Minibinder mutations against a methanol metabolism-related c-type cytochrome

The starting design is a 73-residue minibinder that lays its first two helices, and the loop between them, against a largely helical face of a methanol metabolism-related c-type cytochrome. All structures and binding effects described here are computed, and none is measured.

Target sequence: MKAAVPLLAFATFFATAALAQDKPNVEAVNTDGVRWFNSDETPTYKIAEDGTIDWPTFSGYRRYHAECHVCHGPDGEGSSYAPALKNSALRMDYYDFYAVVADGRQKVGQAENQVMPAFGANPNVMCYLDDIYTYLRARGTDGVPRGRPAKKEAKSEAYAEAEKSCMGGS

Starting binder sequence: GFLNFAQIVLNYSKNGRSAILLVEKALEKELAEAKTGEEREKLEKYKAAFEKETKAPGPQSHKSILDAILAVN

The two are predicted to dock like this:
Amino acid sequence: MKAAVPLLAFATFFATAALAQDKPNVEAVNTDGVRWFNSDETPTYKIAEDGTIDWPTFSGYRRYHAECHVCHGPDGEGSSYAPALKNSALRMDYYDFYAVVADGRQKVGQAENQVMPAFGANPNVMCYLDDIYTYLRARGTDGVPRGRPAKKEAKSEAYAEAEKSCMGGS
Amino acid sequence: GFLNFAQIVLNYSKNGRSAILLVEKALEKELAEAKTGEEREKLEKYKAAFEKETKAPGPQSHKSILDAILAVN
């Protein structure tokens, strides 16, 4: 008889099950003309149906491989020296990710990645940290495959101005 | 410390809302981890200066927010 236990009752159970499972918040719902943001107002990637990625996420691919991969391995996959950042970028909230890169890892005694240099004075990292973050999250959700992305948007004028301001500003 | 992090964020983060969220979270975390009453009091002064500037009418720049925080002392 009546197998369709009302979804409302199941919704109550799903509320409990939702407490047991986090879904990464990667959907782009807003933009400032430079990059995309999710519903938490945190930077995220935007991928078109044909696989074309937003410029900031492609920039993140380039900057990750210029600044991070020596220790963290190619494509965010990790290495014997340091964890897979594609997983870290999905696990850590935006503030925690930003702070570890800017200030370095200062927690003595943790089993995972006890030493991470502080990049807060390095504009080659910091001016592109949001880009690196969105790239790594795209890797973590498999939205962007390993290797150089095949298709990307052109750099917008707004992005170009923000980049110029950061690299020459202060 | 908080001041150094706020300088990094306000110099490098390009989206005003993201920068505000980062500084807010930093204040929240630092206050939760404050070990002395003096440390807490200083962080509360930074929070008050930050909130006063970010709530002021009209647009705020990252520079004006940072200047407000730095003026504490």
């Amino acid at each position: 008889m009546k197998a369709a236990v009302p979804l409302l009752a199941f919704a109550t159970f799903f509320a409990t099950a939702a407490l047991a499972q986090d879904k990464p918040n990667v959907e782009a719902v807003n933009t400032d003309g430079v990059r995309w943001f999710n519903s938490d107002e945190t930077p995220t990637y935007k991928i078109a149906e044909d696989g074309t990625i937003d410029w900031p996420t492609f920039s993140g691919y380039r900057r990750y491989h210029a600044e991070c991969h020596v220790c963290h391995g190619p494509d965010g996959e990790g290495s014997s020296y340091a964890p897979a950042l594609k997983n870290s970028a999905l696990r850590m909230d935006y503030y925690d990710f930003y702070a570890v890169v800017a200030d370095g890892r200062q927690k003595v005694g943790q089993a995972e990645n006890q030493v991470m240099p502080a990049f807060g004075a390095n504009p080659n990292v910091m001016c592109y940290l949001d880009d690196i973050y969105t790239y790594l999250r795209a890797r973590g959700t498999d939205g962007v495959p390993r290797g150089r992305p095949a298709k990307k948007e052109a750099k917008s004028e707004a992005y170009a101005e923000a980049e110029k301001s950061c690299m020459g500003g202060s | 410390g908080f001041l150094n992090f706020a300088q990094i964020v306000l110099n490098y983060s390009k989206n005003g809302r993201s920068a505000i969220l980062l500084v807010e979270k930093a204040l929240e975390k630092e206050l939760a981890e404050a070990k002395t009453g003096e440390e807490r009091e200083k962080l509360e002064k930074y929070k008050a200066a930050f909130e006063k500037e970010t709530k002021a009418p009209g647009p705020q720049s990252h520079k004006s927010i940072l200047d407000a925080i730095l003026a504490v002392n």

In binder helix 1, F5 rests against target Y95, Y98 and A99, I8 against A102 and G120, V9 against Y98, and Y12 against P123, M126, C127 and C166. In the loop, binder K14 lies along target A162 and C166, while binder N15 touches target F37 and hydrogen-bonds to D32. In helix 2, binder R17 forms a salt bridge with target E41, S18 meets Y94, and L22 sits against Y94, Y95 and Y98. Binder K25, A26 and K29 all touch target Y95.

Each mutant is made from, and compared with, the template, meaning the best design so far. All mutations are in the binder.

K14P is predicted to bind worse than the starting design. The loop lysine lies along target A162 and C166, whereas proline only grazes target R35 and D130. Losing the long side chain probably costs packing, and the proline ring may also constrain the loop.

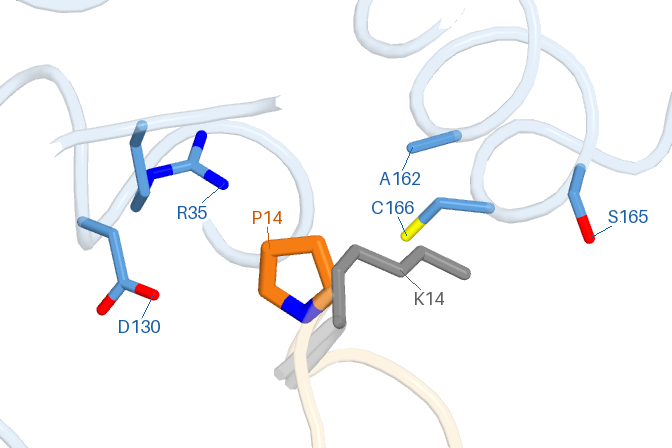
Binder mutation K14P near target R35, D130, A162 and C166, with the old side chain in gray, the new one in orange and target residues in blue. Here and below, any dashes link polar atoms that lie close in one sampled model; the discussion ignores those that don't recur across predictions.

With A26F, the binder is predicted to bind much worse. The helix 2 alanine touches target Y95, but the phenylalanine mutant cannot be placed reliably on the target. A broad, rigid ring may be hard to accommodate so close to the tyrosine.

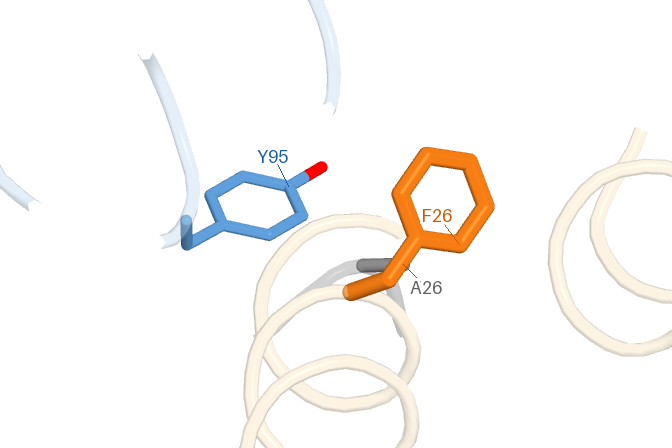
Binder mutation A26F beside target Y95.

The K25E+A26G mutant is predicted to bind worse. In helix 2, E25 keeps the lysine's contact with target Y95 but brings a negative charge close to target D93, and G26 retains only a trace of the alanine's contact with Y95. Charge repulsion, lost packing and glycine's poor helix propensity could each contribute.

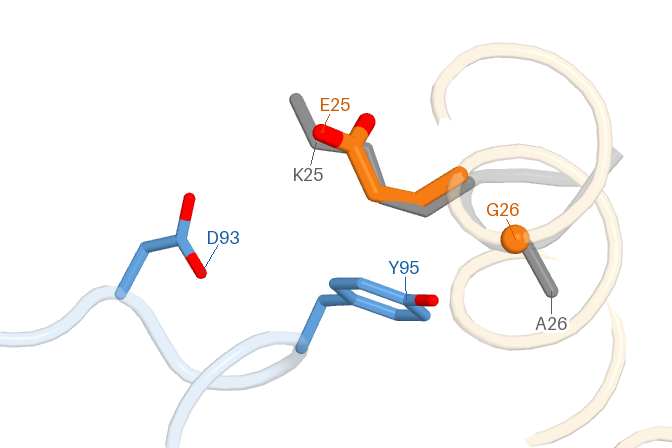
Binder mutations K25E and A26G with target D93 and Y95.

F5G+Y12D is predicted to bind far worse. It strips helix 1 of the ring that meets target Y95, Y98 and A99 and the ring that meets target P123, M126, C127 and C166. No dependable bound structure emerges. Removing one side chain and putting a charge against a mostly nonpolar patch are both plausible causes, and the pair does not separate them.

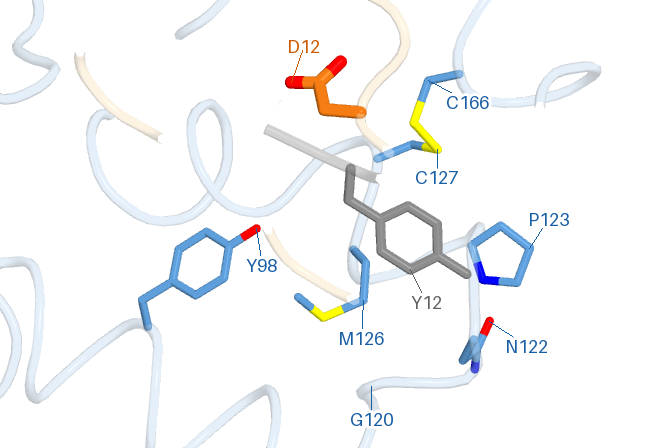
Binder mutation Y12D, with the mutant laid onto the template's pose, near target P123, M126, C127 and C166.

Combining L21F+L22K gives a mutant predicted to bind much worse. In the template's helix 2, L21 only brushes target D40 and E41, while L22 nestles against target Y94, Y95 and Y98. The mutant's position on the target is uncertain. A charge among the tyrosines seems the likelier problem, though the ring at position 21 may share the blame.

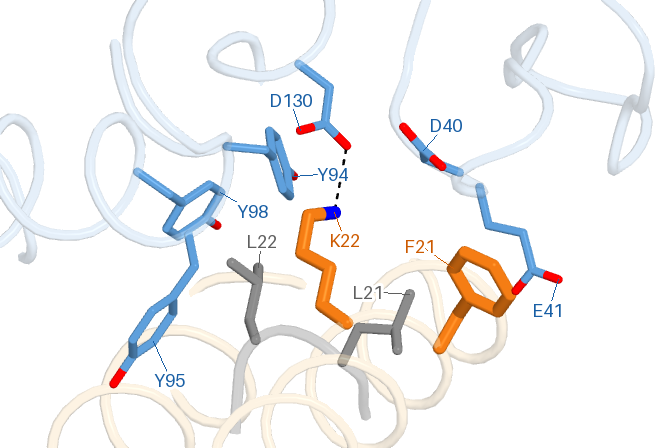
Binder mutations L21F and L22K with target D40, E41, Y94, Y95 and Y98.

K25F is also predicted to bind far worse. The lysine lies against target Y95, and with phenylalanine there is no trustworthy pose from which to read new contacts. The site may suit a flexible, polar-tipped side chain better than a ring, since the acidic target D93 is nearby.

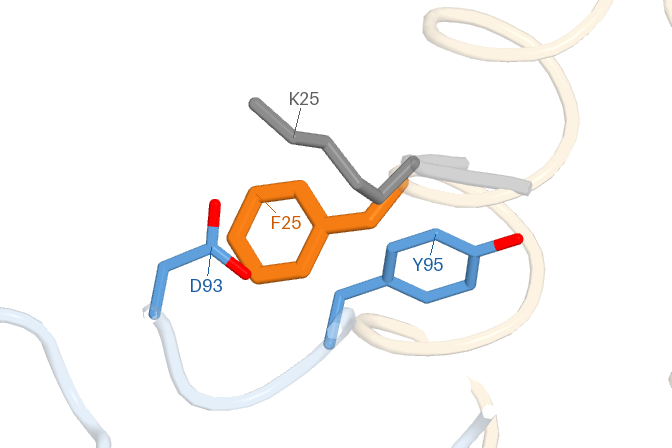
Binder mutation K25F beside target D93 and Y95.

For L22F+K29S, the prediction is that the mutant binds much worse. It enlarges the side chain facing target Y94, Y95 and Y98 and shortens one that lies along Y95, and the modelled complex becomes unreliable. Phenylalanine preserves the nonpolar character of position 22, so shape may matter there, although the effect of K29S is not separated out.

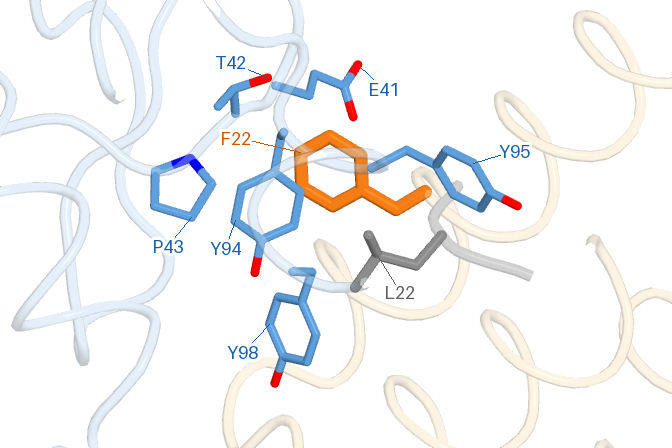
Binder mutation L22F with target Y94, Y95 and Y98.

R17Y is predicted to bind worse. The arginine in helix 2 forms a salt bridge with target E41, whereas tyrosine makes only glancing contact with E41 and target F37. Binder S18 gains a hydrogen bond to target Y94, but binder N15 loses its bond to target D32. The lost charge pair is a likely cause.

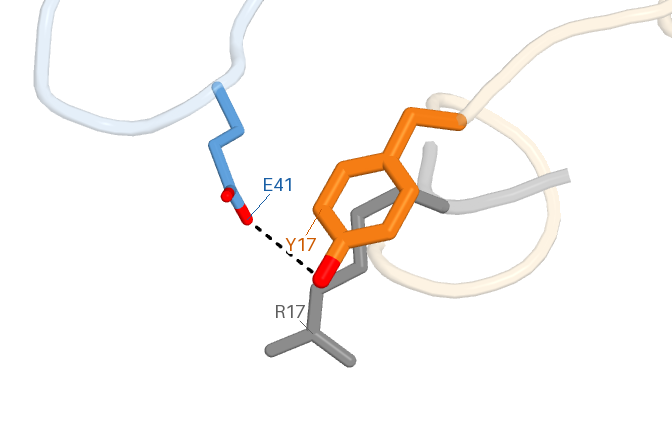
Binder mutation R17Y beside target E41.

The L22A+K29Y mutant is predicted to bind far worse. Alanine removes most of the leucine that meets target Y94, Y95 and Y98, and tyrosine replaces the lysine beside Y95. No clear binding arrangement is found. Lysine, phenylalanine and alanine at position 22 all accompany large losses, which suggests that leucine fits well, but each comes with a second mutation.

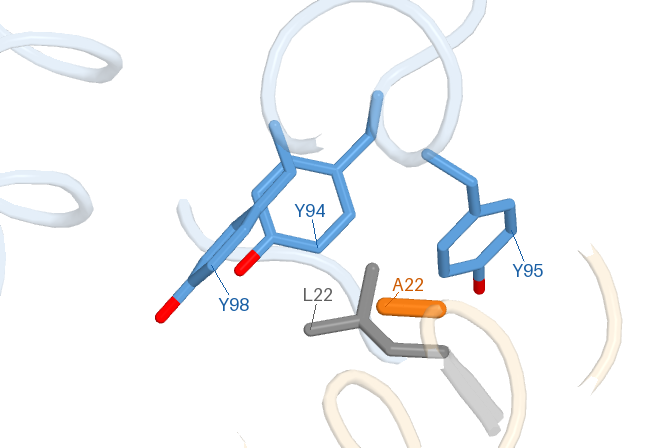
Binder mutation L22A with target Y94, Y95 and Y98.

A26R is predicted to bind better. Where alanine simply touches target Y95, arginine lies along it, hydrogen-bonds to it and reaches target D103 to form a salt bridge. Given the result with phenylalanine, the gain probably comes from a flexible chain with a charged tip rather than from bulk alone. A26R is carried forward into the template.

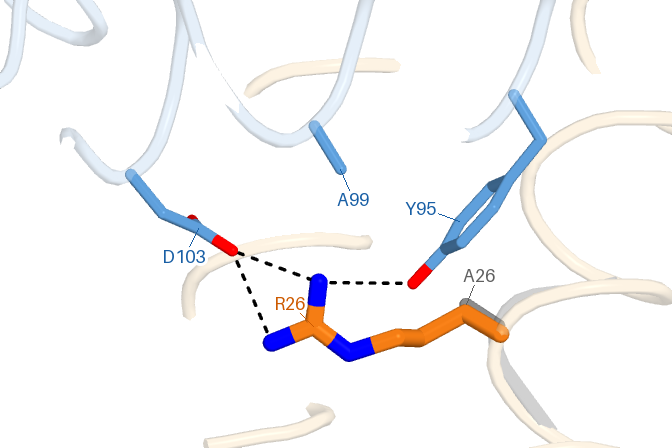
Binder mutation A26R with target Y95, A99 and D103.

Against this template, R26T+K29D is predicted to bind much worse. Threonine removes the arginine that engages target Y95 and D103. Aspartate reverses the charge of K29, which in this template both touches Y95 and forms a salt bridge with target D96. The mutant has no credible pose, perhaps because this part of helix 2 turns negative opposite an acidic surface.

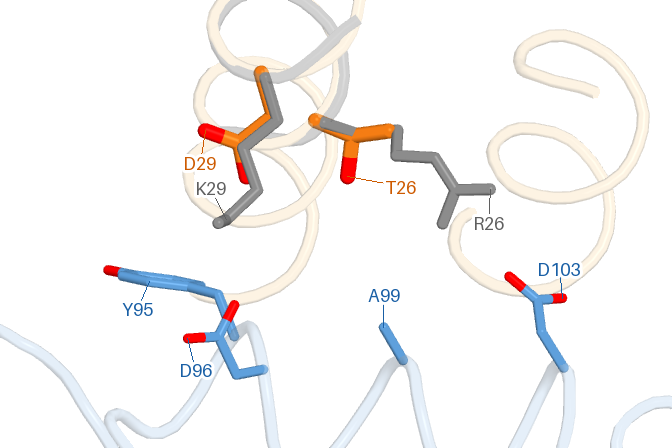
Binder mutations R26T and K29D with target Y95, D96, A99 and D103.

With F5W, the binder is predicted to bind worse. Tryptophan keeps the phenylalanine's contacts with target Y95, Y98 and A99 and extends to D103. However, binder I8 loses contact with target A102, and binder V9 with target Y98. The larger ring may prop helix 1 away from the surface at its neighbors' expense.

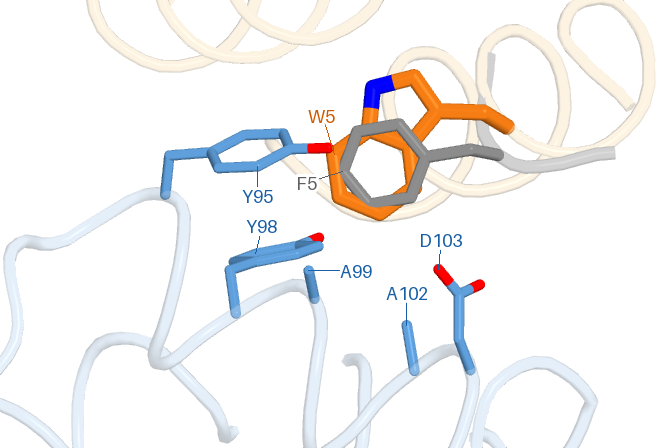
Binder mutation F5W with target Y95, Y98, A99, A102 and D103.

The Y12H+S18V mutant is predicted to bind better. In helix 1, histidine keeps the tyrosine's contacts with target P123, M126 and C127 but gives up C166. In helix 2, serine only skims target F37, E41, P43 and Y94 in this template, whereas valine settles against F37 and Y94, a natural match for a nonpolar side chain. Binder I8 also gains contact with target Y98, and binder K14 a salt bridge with target D130. Neither mutation can be credited alone, and both join the template.

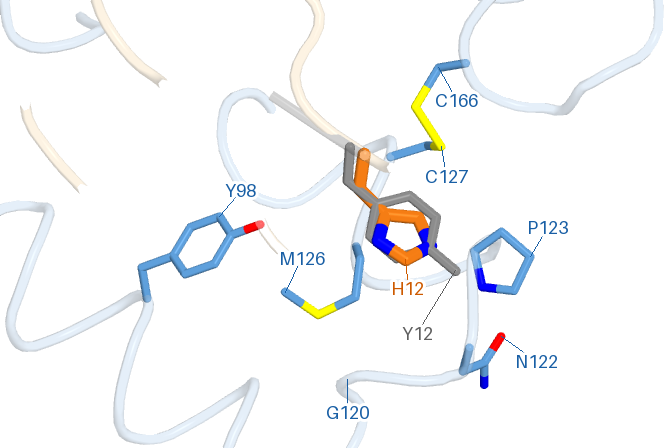
Binder mutation Y12H with target P123, M126, C127 and C166.

A48E is predicted to bind about as well as the template. The position is in helix 3, where neither alanine nor glutamate makes lasting contact with the target, so the added charge probably has little to act on. The template keeps A48.

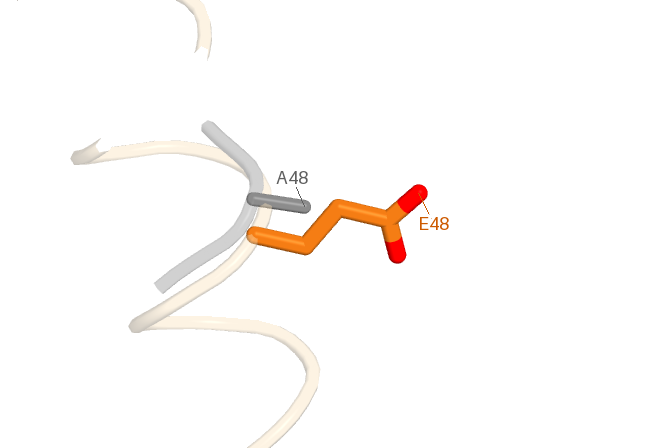
Binder mutation A48E, with no target residue close enough to be drawn.

K29M leaves predicted binding essentially unchanged. Methionine lies against target Y95 as lysine does, although binder I8 loses its contact with target Y98. A long, unbranched side chain appears to be enough here, even without a positive charge. The template keeps K29.

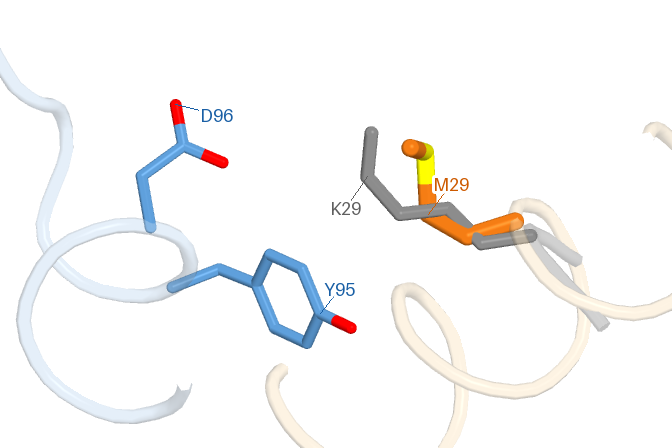
Binder mutation K29M with target Y95 and D96.

F5D+R26Q is predicted to bind far worse. Aspartate gives up the ring's contacts with target Y95, Y98 and A99 and places a negative charge near target D103. Glutamine still hydrogen-bonds to Y95 but loses the arginine's packing there and its salt bridge with D103. Binder I8 comes away from target Y98 and A102, while binder K14 picks up target Y159. Both mutations plausibly contribute, since D103 loses a favorable partner and gains a repulsive one.

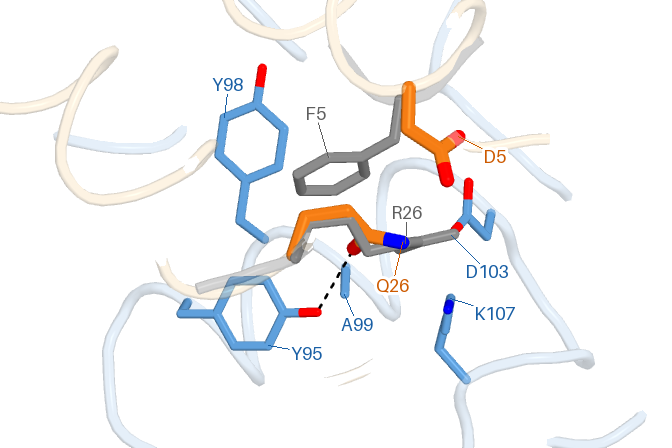
Binder mutations F5D and R26Q with target Y95, Y98, A99 and D103.

R17Y, made this time on the current template, is again predicted to bind worse. Tyrosine now lies against target E41 and hydrogen-bonds to it, where arginine offers packing and a salt bridge. The same outcome on two templates suggests that E41 prefers a positive partner, even when a neutral one can reach it.

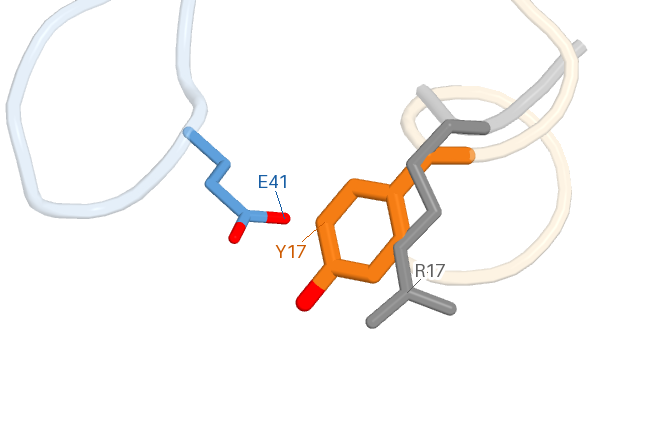
Binder mutation R17Y beside target E41.

With G16L, the binder is predicted to bind better. Neither glycine nor leucine at this position near the start of helix 2 keeps any steady contact with the target, so the contacts do not explain the gain. Leucine favors helix more than glycine does and may steady the segment carrying R17 and V18. G16L is carried forward.

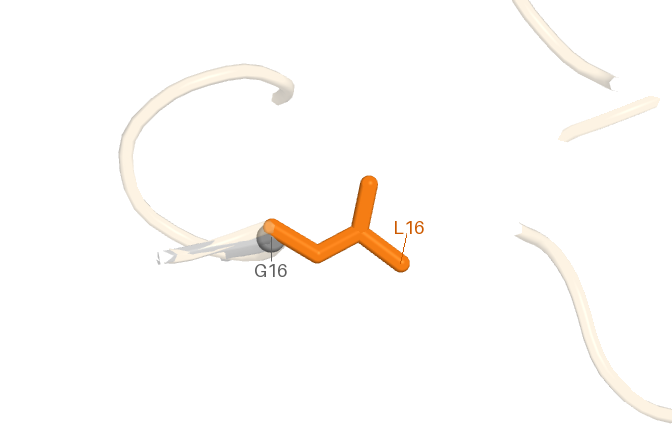
Binder mutation G16L, with no target residue close enough to be drawn.

The best design overall is Y12H+G16L+S18V+A26R. It is predicted to bind far better than the starting design, and its interface is modelled with confidence.

Final binder sequence: GFLNFAQIVLNHSKNLRVAILLVEKRLEKELAEAKTGEEREKLEKYKAAFEKETKAPGPQSHKSILDAILAVN

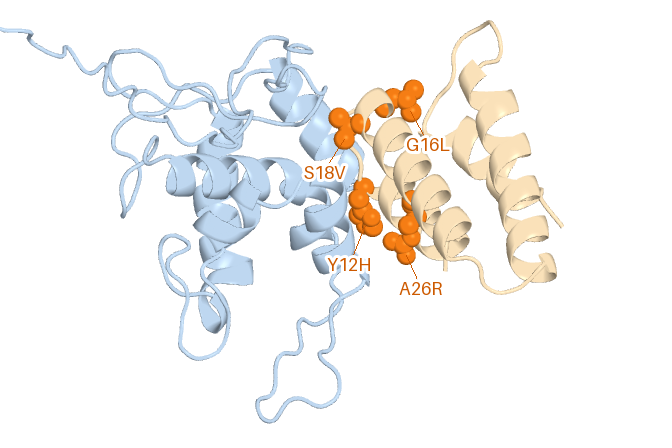
The whole final complex, with the target in pale blue, the binder in pale orange and the side chains that differ from the start as orange spheres.

The predictions favor a binder that covers target Y94, Y95 and Y98 with closely fitting nonpolar side chains. Binder F5 and L22 lie at the center, supported by I8 and V9. Phenylalanine is preferred to tryptophan at position 5, and leucine remains the best-supported choice at 22, although its alternatives appear only in double mutants. Histidine at 12, against target P123, M126 and C127, and valine at 18, against target F37 and Y94, are favored as a pair.

Around this center, the predictions favor long, positively charged side chains facing the target's acidic residues. The clearest cases are binder R26 with target Y95 and D103, and binder R17 with target E41. In the final model, binder K25 also pairs with target D93 and binder K29 with target D96, though methionine serves about equally at 29. In the loop, binder K14 bridges to target D130 and D131 and hydrogen-bonds to the backbone of C127, while binder N15 bonds to target D32. Leucine is favored over glycine at position 16 despite making no steady contact.

The predictions argue against phenylalanine at binder position 25 or 26, tyrosine at 17 and proline at 14. They also discourage acidic side chains at 5, 12, 25 and 29, with the caveat that each is seen only alongside another mutation.